# A Nanobody Against an Acylphosphatase, Residue by Residue

## The target and the site

The target is an acylphosphatase from Candidatus Gottesmanbacteria, and the sequence used here may be one domain of it. Acylphosphatases are small enzymes that hydrolyse acyl phosphates.

Target sequence: MKRVRAHVFISGDVTGVGYRAWTVREATRLELKGWVRNADRNLVELVCEGAEDIVNKYIDICKNGPETSLVADIEVKWEKTGDDLAGFEIRY

The binder is a nanobody, a single antibody domain that recognises its target mainly through three loops, CDR1, CDR2 and CDR3. Residues are numbered sequentially along each chain.

Starting nanobody: QVQLQESGGGLVQAGGSLRLSCAASGGTSSIKYMAWFRQAPGKAREFAAGILVRFGSTDYEDSVKGRFTISRDNAKNTMYLQMNSLKPEDTAVYYCAAIVRLTVPPYYEEGAYDYWGKGTQVTVSS

Co-folded model of the target and the binder:
């Protein structure tokens, strides 16, 4: 499966509810590389890179989120892959 | 239906600057991503710069990074391309394009785009 890189913008009740930590755990379980941050109030921004089918699965997982969150909308920008990512971490 | 109209093209000497505009009308609230493509004589049309409408994230083709700046005025539904330090190889027809829904093809592929402008000629003389 080809490798892809998704730049994802997630809006809703997603800050202060454990969403970022949850996204790291899910990405780590799926062996994806990338990062996640709170970009603004009610906005989480993440980048993930890996096999296309796994990245798509991860995006679907992010649409649901943990029970403490409410995802209102998700936008995905597909980018060129690179060698600049190692692991999956929270950025501040 | 979205309509895109470019303006600001013209003739300029190498090292000069131009600012292109793309005015969007019609169902503009559905626009997710806007971009400039360019087509040099005898070449394929290729991505130059783009902007994610809601969140403002920008993307640039390597040959224009640092020289071109894309921006958007959301209130006017108008996208701009500030082109500085122009070179003869920047000579092309510049097209405005828009994605109105999430697509599978990446932003740098023509197939991702739902609407296109007619293009505006930019000519950079030596």
């Amino acid at each position: 499966m080809k490798r892809v890189r998704a730049h994802v913008f997630i809006s809703g009740d997603v800050t202060g509810v454990g969403y970022r930590a949850w996204t790291v755990r899910e990405a780590t379980r799926l062996e994806l590389k990338g990062w996640v941050r709170n970009a603004d109030r009610n906005l989480v921004e993440l980048v993930c890179e890996g096999a296309e089918d796994i990245v798509n699965k991860y995006i679907d997982i992010c649409k649901n989120g943990p029970e403490t969150s409410l995802v209102a909308d998700i936008e995905v920008k597909w980018e060129k892959t690179g060698d600049d990512l190692a692991g999956f971490e929270i950025r501040y | 239906q979205v309509q895109l109209q470019e303006s600001g093209g013209g003739l300029v000497q190498a090292g000069g600057s131009l600012r292109l505009s793309c005015a969007a009308s019609g169902g503009t609230s559905s626009i997710k991503y806007m971009a400039w493509f360019r087509q040099a004589p005898g070449k394929a049309r290729e991505f130059a710069a783009g902007i994610l409408v809601r969140f403002g994230s920008t993307d640039y083709e390597d040959s224009v990074k640092g020289r071109f700046t894309i921006s958007r005025d959301n209130a006017k539904n108008t996208m701009y391309l500030q082109m500085n330090s122009l070179k003869p190889e920047d000579t092309a027809v510049y097209y405005c394009a828009a994605i109105v829904r999430l697509t599978v093809p990446p932003y740098y592929e023509e197939g991702a785009y739902d609407y296109w402008g007619k293009g505006t000629q930019v000519t950079v003389s030596s």

The site centres on the target strand from D73 to E79, where acidic D73, E75 and E79 share the surface with basic K77 and aromatic W78. K80 follows in a loop, and F9 and L43 add greasy surface from other strands. In the starting model, the binder's CDR2 covers much of this: R54 forms a salt bridge with D73, D59 forms one with K77, and L52 and F55 rest on F9. From CDR1, K32 pairs with E75. In CDR3, P106 lies on W78, Y107 on K77 and E79, and Y108 on E79 and K80.

All structures here are modelled, and each change in binding is judged by how well a structure predictor rates the interface, with no laboratory test. Each round mutates the parent sequence, meaning the best design so far.

## CDR2 and CDR3 along the K77 strand

Round 1. The starting nanobody is the parent sequence. What happens when D59G in CDR2 is combined with Y108L in CDR3?

Result: The double mutant is predicted to bind worse, so the parent sequence stays. In the parent, D59 packs on target K77 and forms a salt bridge with it, although E79, another acid, is close by. Y108 packs on E79 and K80. The variant has no reliable modelled pose, so its new contacts cannot be read. Glycine has no side chain to pair with K77, which probably hurts, but the two mutations are not separated.

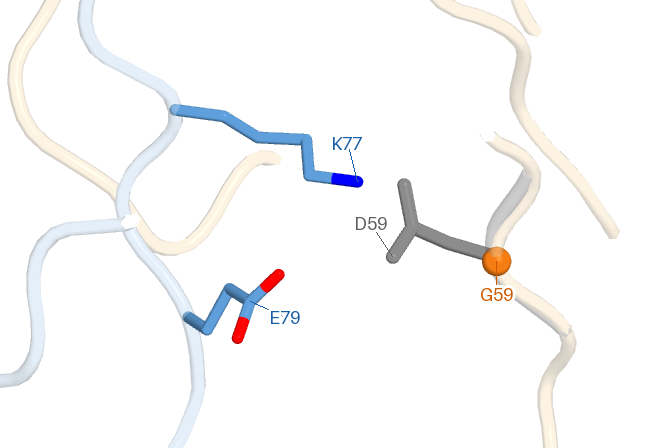
Close-up of D59G, with the binder's old side chain gray, the new residue orange and target residues K77 and E79 blue, the variant laid onto the earlier design's pose. Only one of the repeated predictions is pictured each time, with dashes for its possible hydrogen bonds; the text counts only contacts that most of the models share.

Round 2. What does the triple mutation R54K in CDR2 with V104T and Y108T in CDR3 do?

Result: The triple mutant is superior by the score and becomes the parent sequence. K54 keeps the salt bridge with D73. V104 only grazes W78, whereas T104 hydrogen-bonds to K2 and packs on V4, E52 and W78. T108 has just a light contact with K80, less than Y108 had. Elsewhere, F55 gains S11 and the backbone of T103 bonds to W78, while S57 loses its hydrogen bond to K77 and P106 shifts from W78 to E79. Threonine's polarity plausibly suits K2, but the credit belongs to the set.

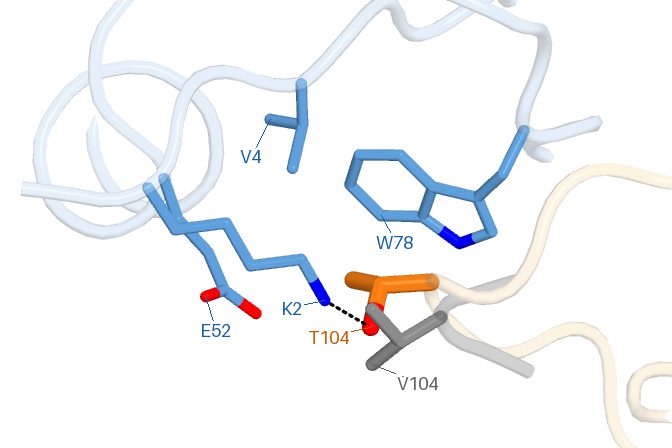
Close-up of V104T, with target residues K2, V4, E52 and W78 drawn and the old binder laid onto the new pose.

Round 3. T104 now sits in CDR3 of the parent sequence. What does T104D do?

Result: T104D scores below the parent sequence, which is kept. The hydrogen bond to K2 becomes a salt bridge, but D104 also sits near E52, which carries the same charge. The packing on V4, E52 and W78 goes, as does the bond from T103's backbone to W78. Repulsion from E52 probably offsets the attraction to K2.

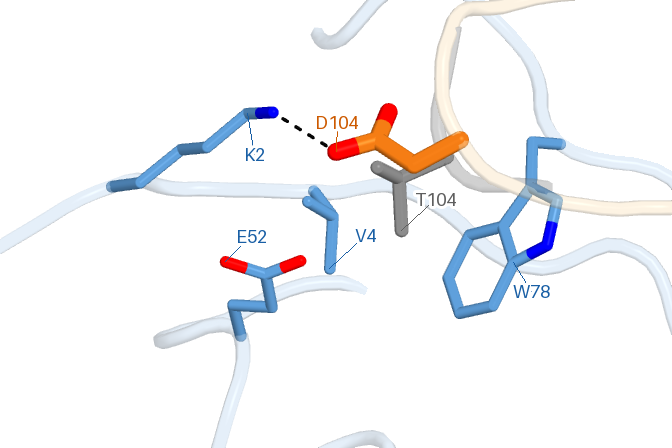
Close-up of T104D, with target residues K2, V4, E52 and W78 drawn.

Round 4. What follows from D59G in CDR2 together with L102T and Y107R in CDR3?

Result: This combination is predicted to weaken binding greatly, and the parent sequence is unchanged. Before the mutations, D59 pairs with K77, L102 packs on V76, and Y107 packs on K77 and E79 while its backbone bonds to that of W78. Afterwards the model gives no trustworthy placement. One likely problem is charge, since the trio removes an acid beside K77 and adds a base there. The share of each mutation stays unknown.

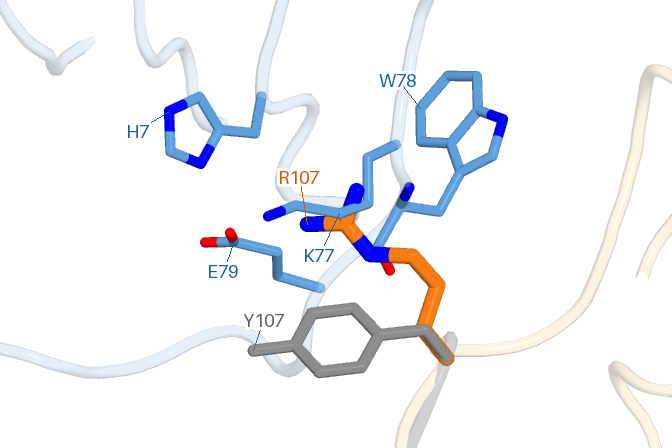
Close-up of Y107R, with target residues H7, K77, W78 and E79 drawn and the variant laid onto the earlier design's pose.

## The CDR3 stretch near K2 and K80

Round 5. Position 105 lies between T104 and P106 in CDR3. What is the effect of P105L?

Result: P105L is far superior by the score and is carried forward as the new parent sequence. Its own contacts hardly account for this: P105 grazes W78, and L105 grazes K2 and W78. The wider interface changes more. L52 now packs on K77, K54 packs on E75, and S57 regains its hydrogen bond to K77, while Y107 gives up E79. Leucine may let the rest of the binder settle better, but the contacts alone do not prove it.

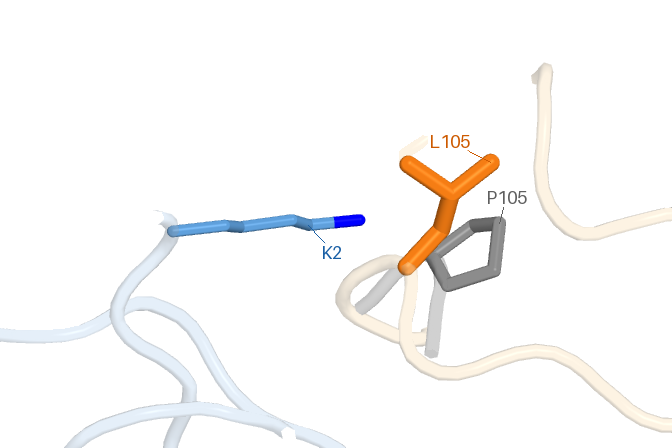
Close-up of P105L, with target residue K2 drawn.

Round 6. A little further along CDR3, how does E109R fare?

Result: E109R is expected to reduce affinity, so the parent sequence remains. E109 lightly touches K80, and R109 has no lasting contact with the target. An acid suits the neighbourhood of a lysine, whereas arginine would be repelled by it, which is a plausible reason for the drop.

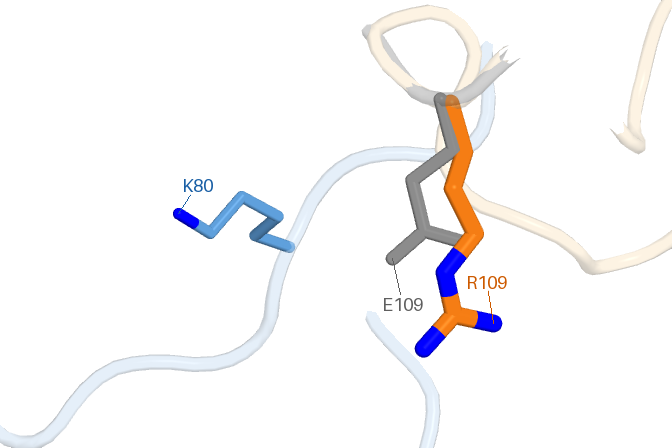
Close-up of E109R, with target residue K80 drawn.

## CDR1 and its neighbours in CDR2 and CDR3

Round 7. What do K32R and Y33E in CDR1 do when joined by T103A in CDR3?

Result: The triple mutant scores far below the parent sequence, which stays in place. The mutated positions look little altered: residue 32 still brushes E75, residue 33 still brushes K77, and the backbone of residue 103 still bonds to W78. The visible losses are at Y107, which no longer hydrogen-bonds to the backbone of V76 or packs on W78, though it regains E79. D59 also moves away from E79. Weaker anchoring by Y107 may contribute, but no single mutation can be blamed.

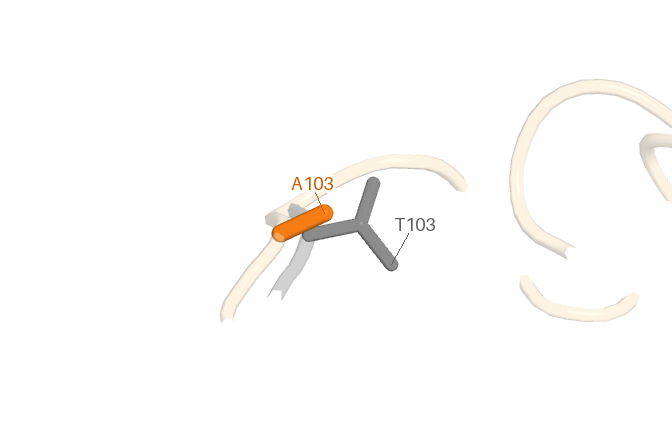
Close-up of T103A, where no target residue is close enough to be drawn.

Round 8. What if T104V, L105P and T108L are made together in CDR3?

Result: Binding is predicted to be much worse, and the parent sequence holds. T104 hydrogen-bonds to K2 and E52 and packs on E52 and W78, while L105 and T108 make only light contacts, the first with K2 and W78, the second with K80. The variant's pose is too uncertain to interpret. Valine's side chain cannot form hydrogen bonds, so losing those to K2 and E52 is a likely part of the cost. Proline at 105 also undoes a mutation that helped by itself.

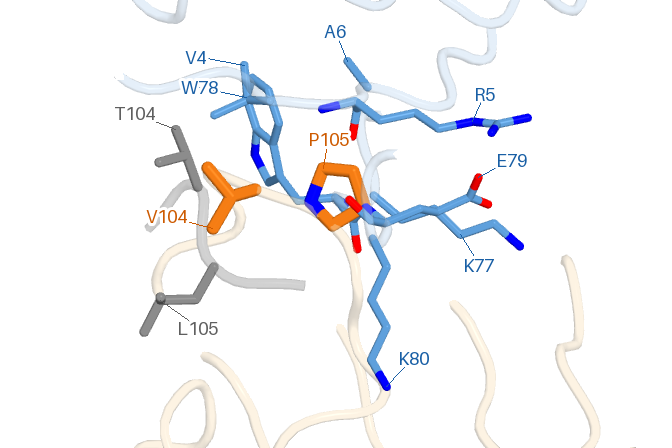
Close-up of T104V and L105P, with target residues V4, R5, A6, K77, W78, E79 and K80 drawn and the variant laid onto the earlier design's pose.

Round 9. What is the outcome of S57D in CDR2 with L105V and P106L in CDR3?

Result: The set is far inferior by the score, and the parent sequence is retained. S57 packs on F9 and hydrogen-bonds to K77, L105 grazes K2 and W78, and P106 packs on E79 and K80. None of this can be followed into the variant, which lacks a dependable pose. An acid at 57 might even be expected to attract K77, so the contacts offer no simple explanation.

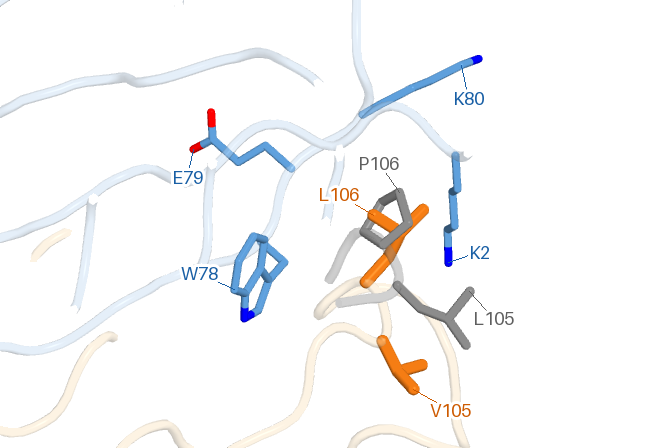
Close-up of P106L and L105V, with target residues K2, W78, E79 and K80 drawn.

Round 10. In CDR1, what does Y33L do on its own?

Result: Y33L is predicted to weaken binding severely, leaving the parent sequence as it was. Y33 has only a slight contact with K77, and the model finds no convincing pose for L33. Leucine lacks tyrosine's aromatic ring and hydroxyl, either of which may matter, yet so light a contact does not explain so large a fall.

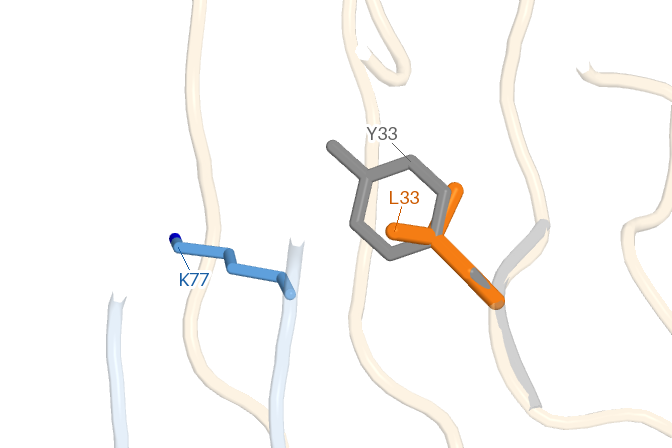
Close-up of Y33L, with target residue K77 drawn and the variant laid onto the earlier design's pose.

## The CDR3 flanks and core

Round 11. Near the start of CDR3, what does R101K change?

Result: R101K scores level with the parent sequence, which is not replaced. Neither R101 nor K101 has a steady contact with the target. The mutation also keeps the positive charge, so a neutral result is unsurprising.

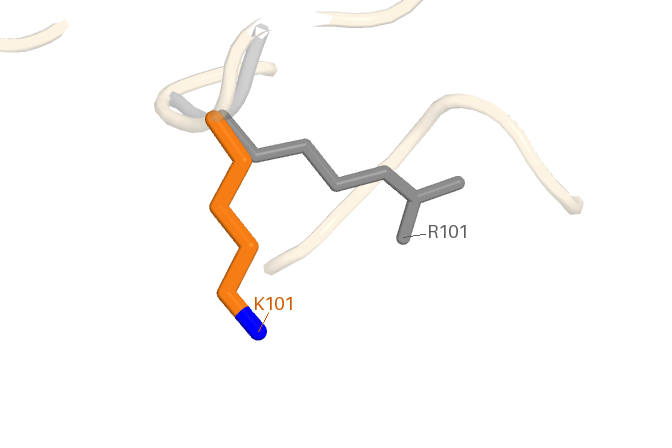
Close-up of R101K, where no target residue is close enough to be drawn.

Round 12. How does the CDR3 pair T104N and Y107F perform?

Result: The pair is expected to reduce affinity strongly, and the parent sequence stands. T104 hydrogen-bonds to K2 and E52. Y107 packs on K77 and W78, its side chain hydrogen-bonds to the backbone of V76, and its backbone bonds to that of W78. The variant's placement is unclear. Phenylalanine has no hydroxyl, so it cannot replace the side-chain bond to V76, a probable but not isolated cause.

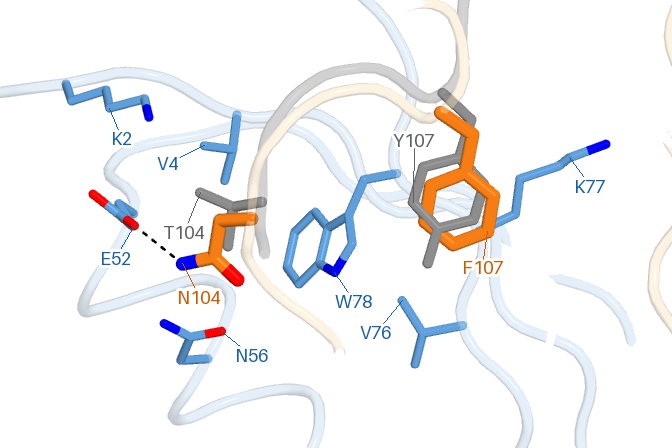
Close-up of T104N and Y107F, with target residues K2, V4, E52, N56, V76, K77 and W78 drawn.

Round 13. Toward the end of CDR3, what does Y113F do alone?

Result: Y113F is about equal to its parent sequence by the score, and no replacement is made. The residue has no steady contact with the target before or after, so losing a hydroxyl here appears to cost the interface nothing.

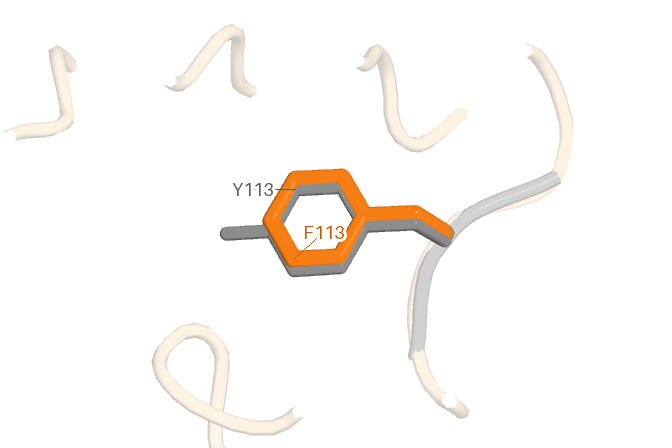
Close-up of Y113F, where no target residue is close enough to be drawn.

## CDR2 and CDR3 together

Round 14. What comes of S57A in CDR2 with T108D in CDR3?

Result: Predicted binding is essentially unchanged, and the parent sequence is kept. A57 still packs on F9 but loses the hydrogen bond to K77. D108 forms a salt bridge with K80, which T108 only grazed. E109 also packs on K80 and forms a salt bridge with it, and the backbone of V53 bonds to E75. The gains and the loss may cancel out, though the pair does not show each mutation's effect.

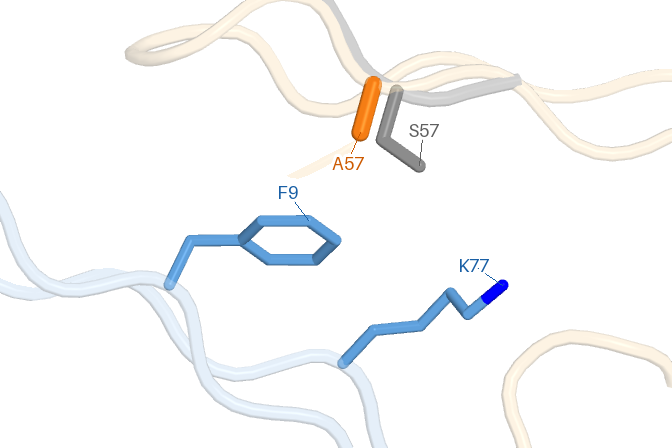
Close-up of S57A, with target residues F9 and K77 drawn.

Round 15. What do L52D and D59Q in CDR2 do alongside P106F in CDR3?

Result: This trio is predicted to bind far worse, and the parent sequence survives. L52 packs on F9, E75 and K77, D59 forms its salt bridge with K77, and P106 packs on E79 and K80. No firm pose emerges for the variant. Aspartate at 52 would put a negative charge near greasy F9 and acidic E75, a likely mismatch, but the other two mutations may be just as harmful.

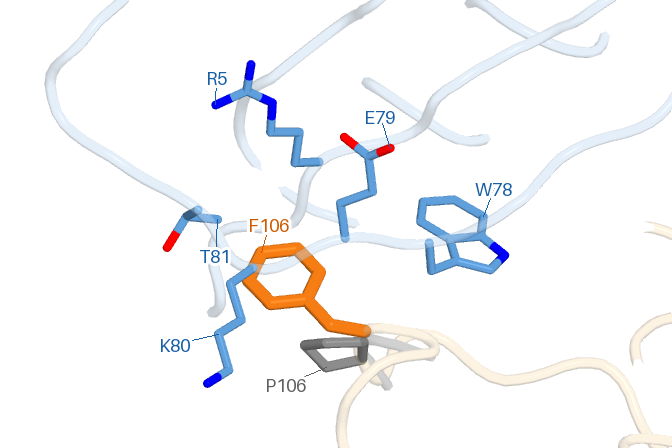
Close-up of P106F, with target residues R5, W78, E79, K80 and T81 drawn and the variant laid onto the earlier design's pose.

Round 16. Back in CDR3, what is the effect of T104W?

Result: T104W is far inferior by the score, so the parent sequence does not change. W104 still packs on W78 but loses the hydrogen bonds to K2 and E52. In CDR2, L52 loses K77, the backbone of K54 loses its bond to E75, and F55 loses D73. Tryptophan's bulk probably disturbs the fit here.

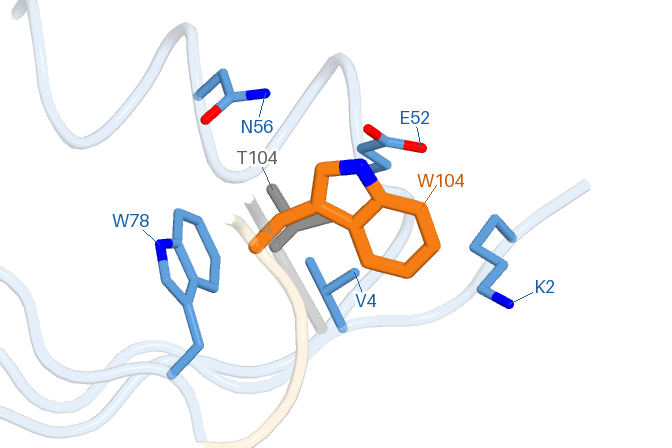
Close-up of T104W, with target residues K2, V4, E52, N56 and W78 drawn.

Round 17. And T104Y, which is also aromatic but carries a hydroxyl?

Result: T104Y scores far below the parent sequence, which remains. Y104 packs on E52, N56 and W78 and hydrogen-bonds to N56, but the bonds to K2 and E52 are gone, and S57 loses its bond to K77. The new contacts evidently do not compensate in the model, perhaps because the side chain is too large for this spot.

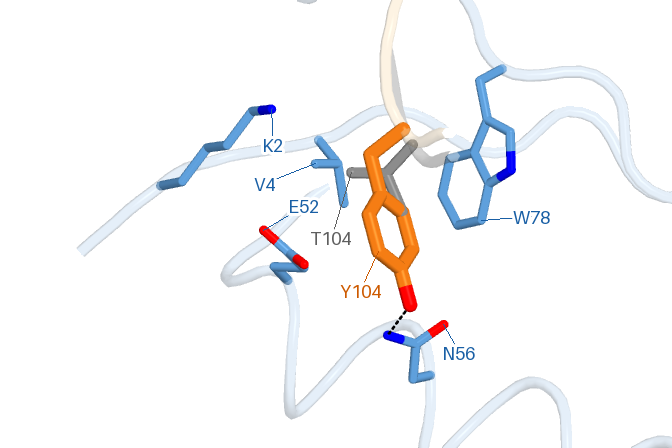
Close-up of T104Y, with target residues K2, V4, E52, N56 and W78 drawn.

Round 18. What does L102D do when paired with Y113F, both in CDR3?

Result: The pair is predicted to strengthen binding and becomes the parent sequence. Neither position has a steady contact with the target before or after, so the contacts do not explain the gain. Because Y113F alone was neutral, L102D probably supplies most of it, unless the two depend on each other.

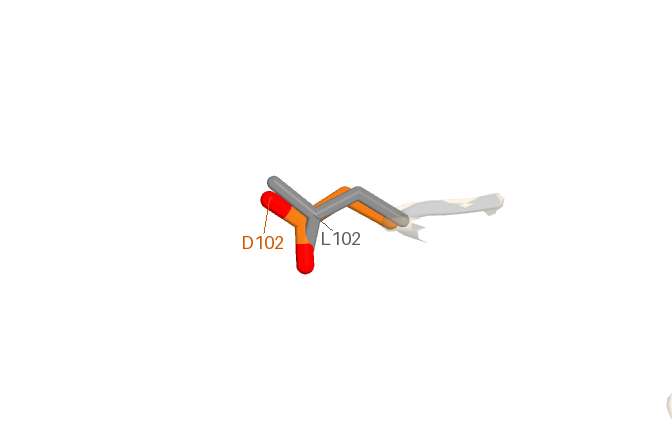
Close-up of L102D, where no target residue is close enough to be drawn.

## The best design

This last parent sequence is the best design overall, and it scores far above the starting nanobody. It carries R54K, L102D, V104T, P105L, Y108T and Y113F.

Final nanobody: QVQLQESGGGLVQAGGSLRLSCAASGGTSSIKYMAWFRQAPGKAREFAAGILVKFGSTDYEDSVKGRFTISRDNAKNTMYLQMNSLKPEDTAVYYCAAIVRDTTLPYTEEGAFDYWGKGTQVTVSS

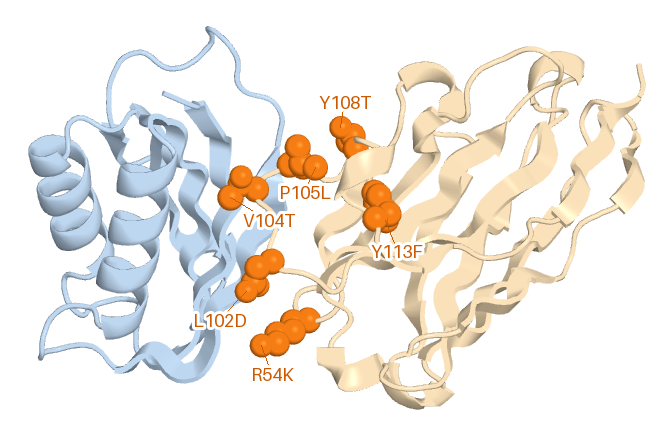
The whole final complex, with the target pale blue, the binder pale orange and the side chains that differ from the start shown as orange spheres.

## What this target wants from a binder

The predictions favor a CDR2 that combines charge with grease. K54 pairs with D73, D59 pairs with K77, and L52 and F55 cover F9. Every set that removed D59 or put an acid at 52 did worse, though always with other mutations present. F55 was never varied, so its importance is read from its contacts alone.

In CDR3, position 104 favors a small polar threonine that can reach both K2 and E52. Aspartate, tryptophan and tyrosine each failed there alone, and valine and asparagine failed in company. Leucine is clearly preferred to proline at 105. Y107 appears to need both its ring and its hydroxyl, and P106 is best left alone, although both were tested only in combinations. Near K80, an acid at 109 is favored over a base, while 108 tolerates threonine or aspartate.

In CDR1, Y33 is worth keeping despite its light contact. Positions 101 and 113 tolerate conservative changes, and aspartate at 102 seems to help for reasons the contacts do not reveal. The main things to avoid are bulk or an added negative charge at 104, a positive charge facing K77 or K80, and the loss of the acid that pairs with K77.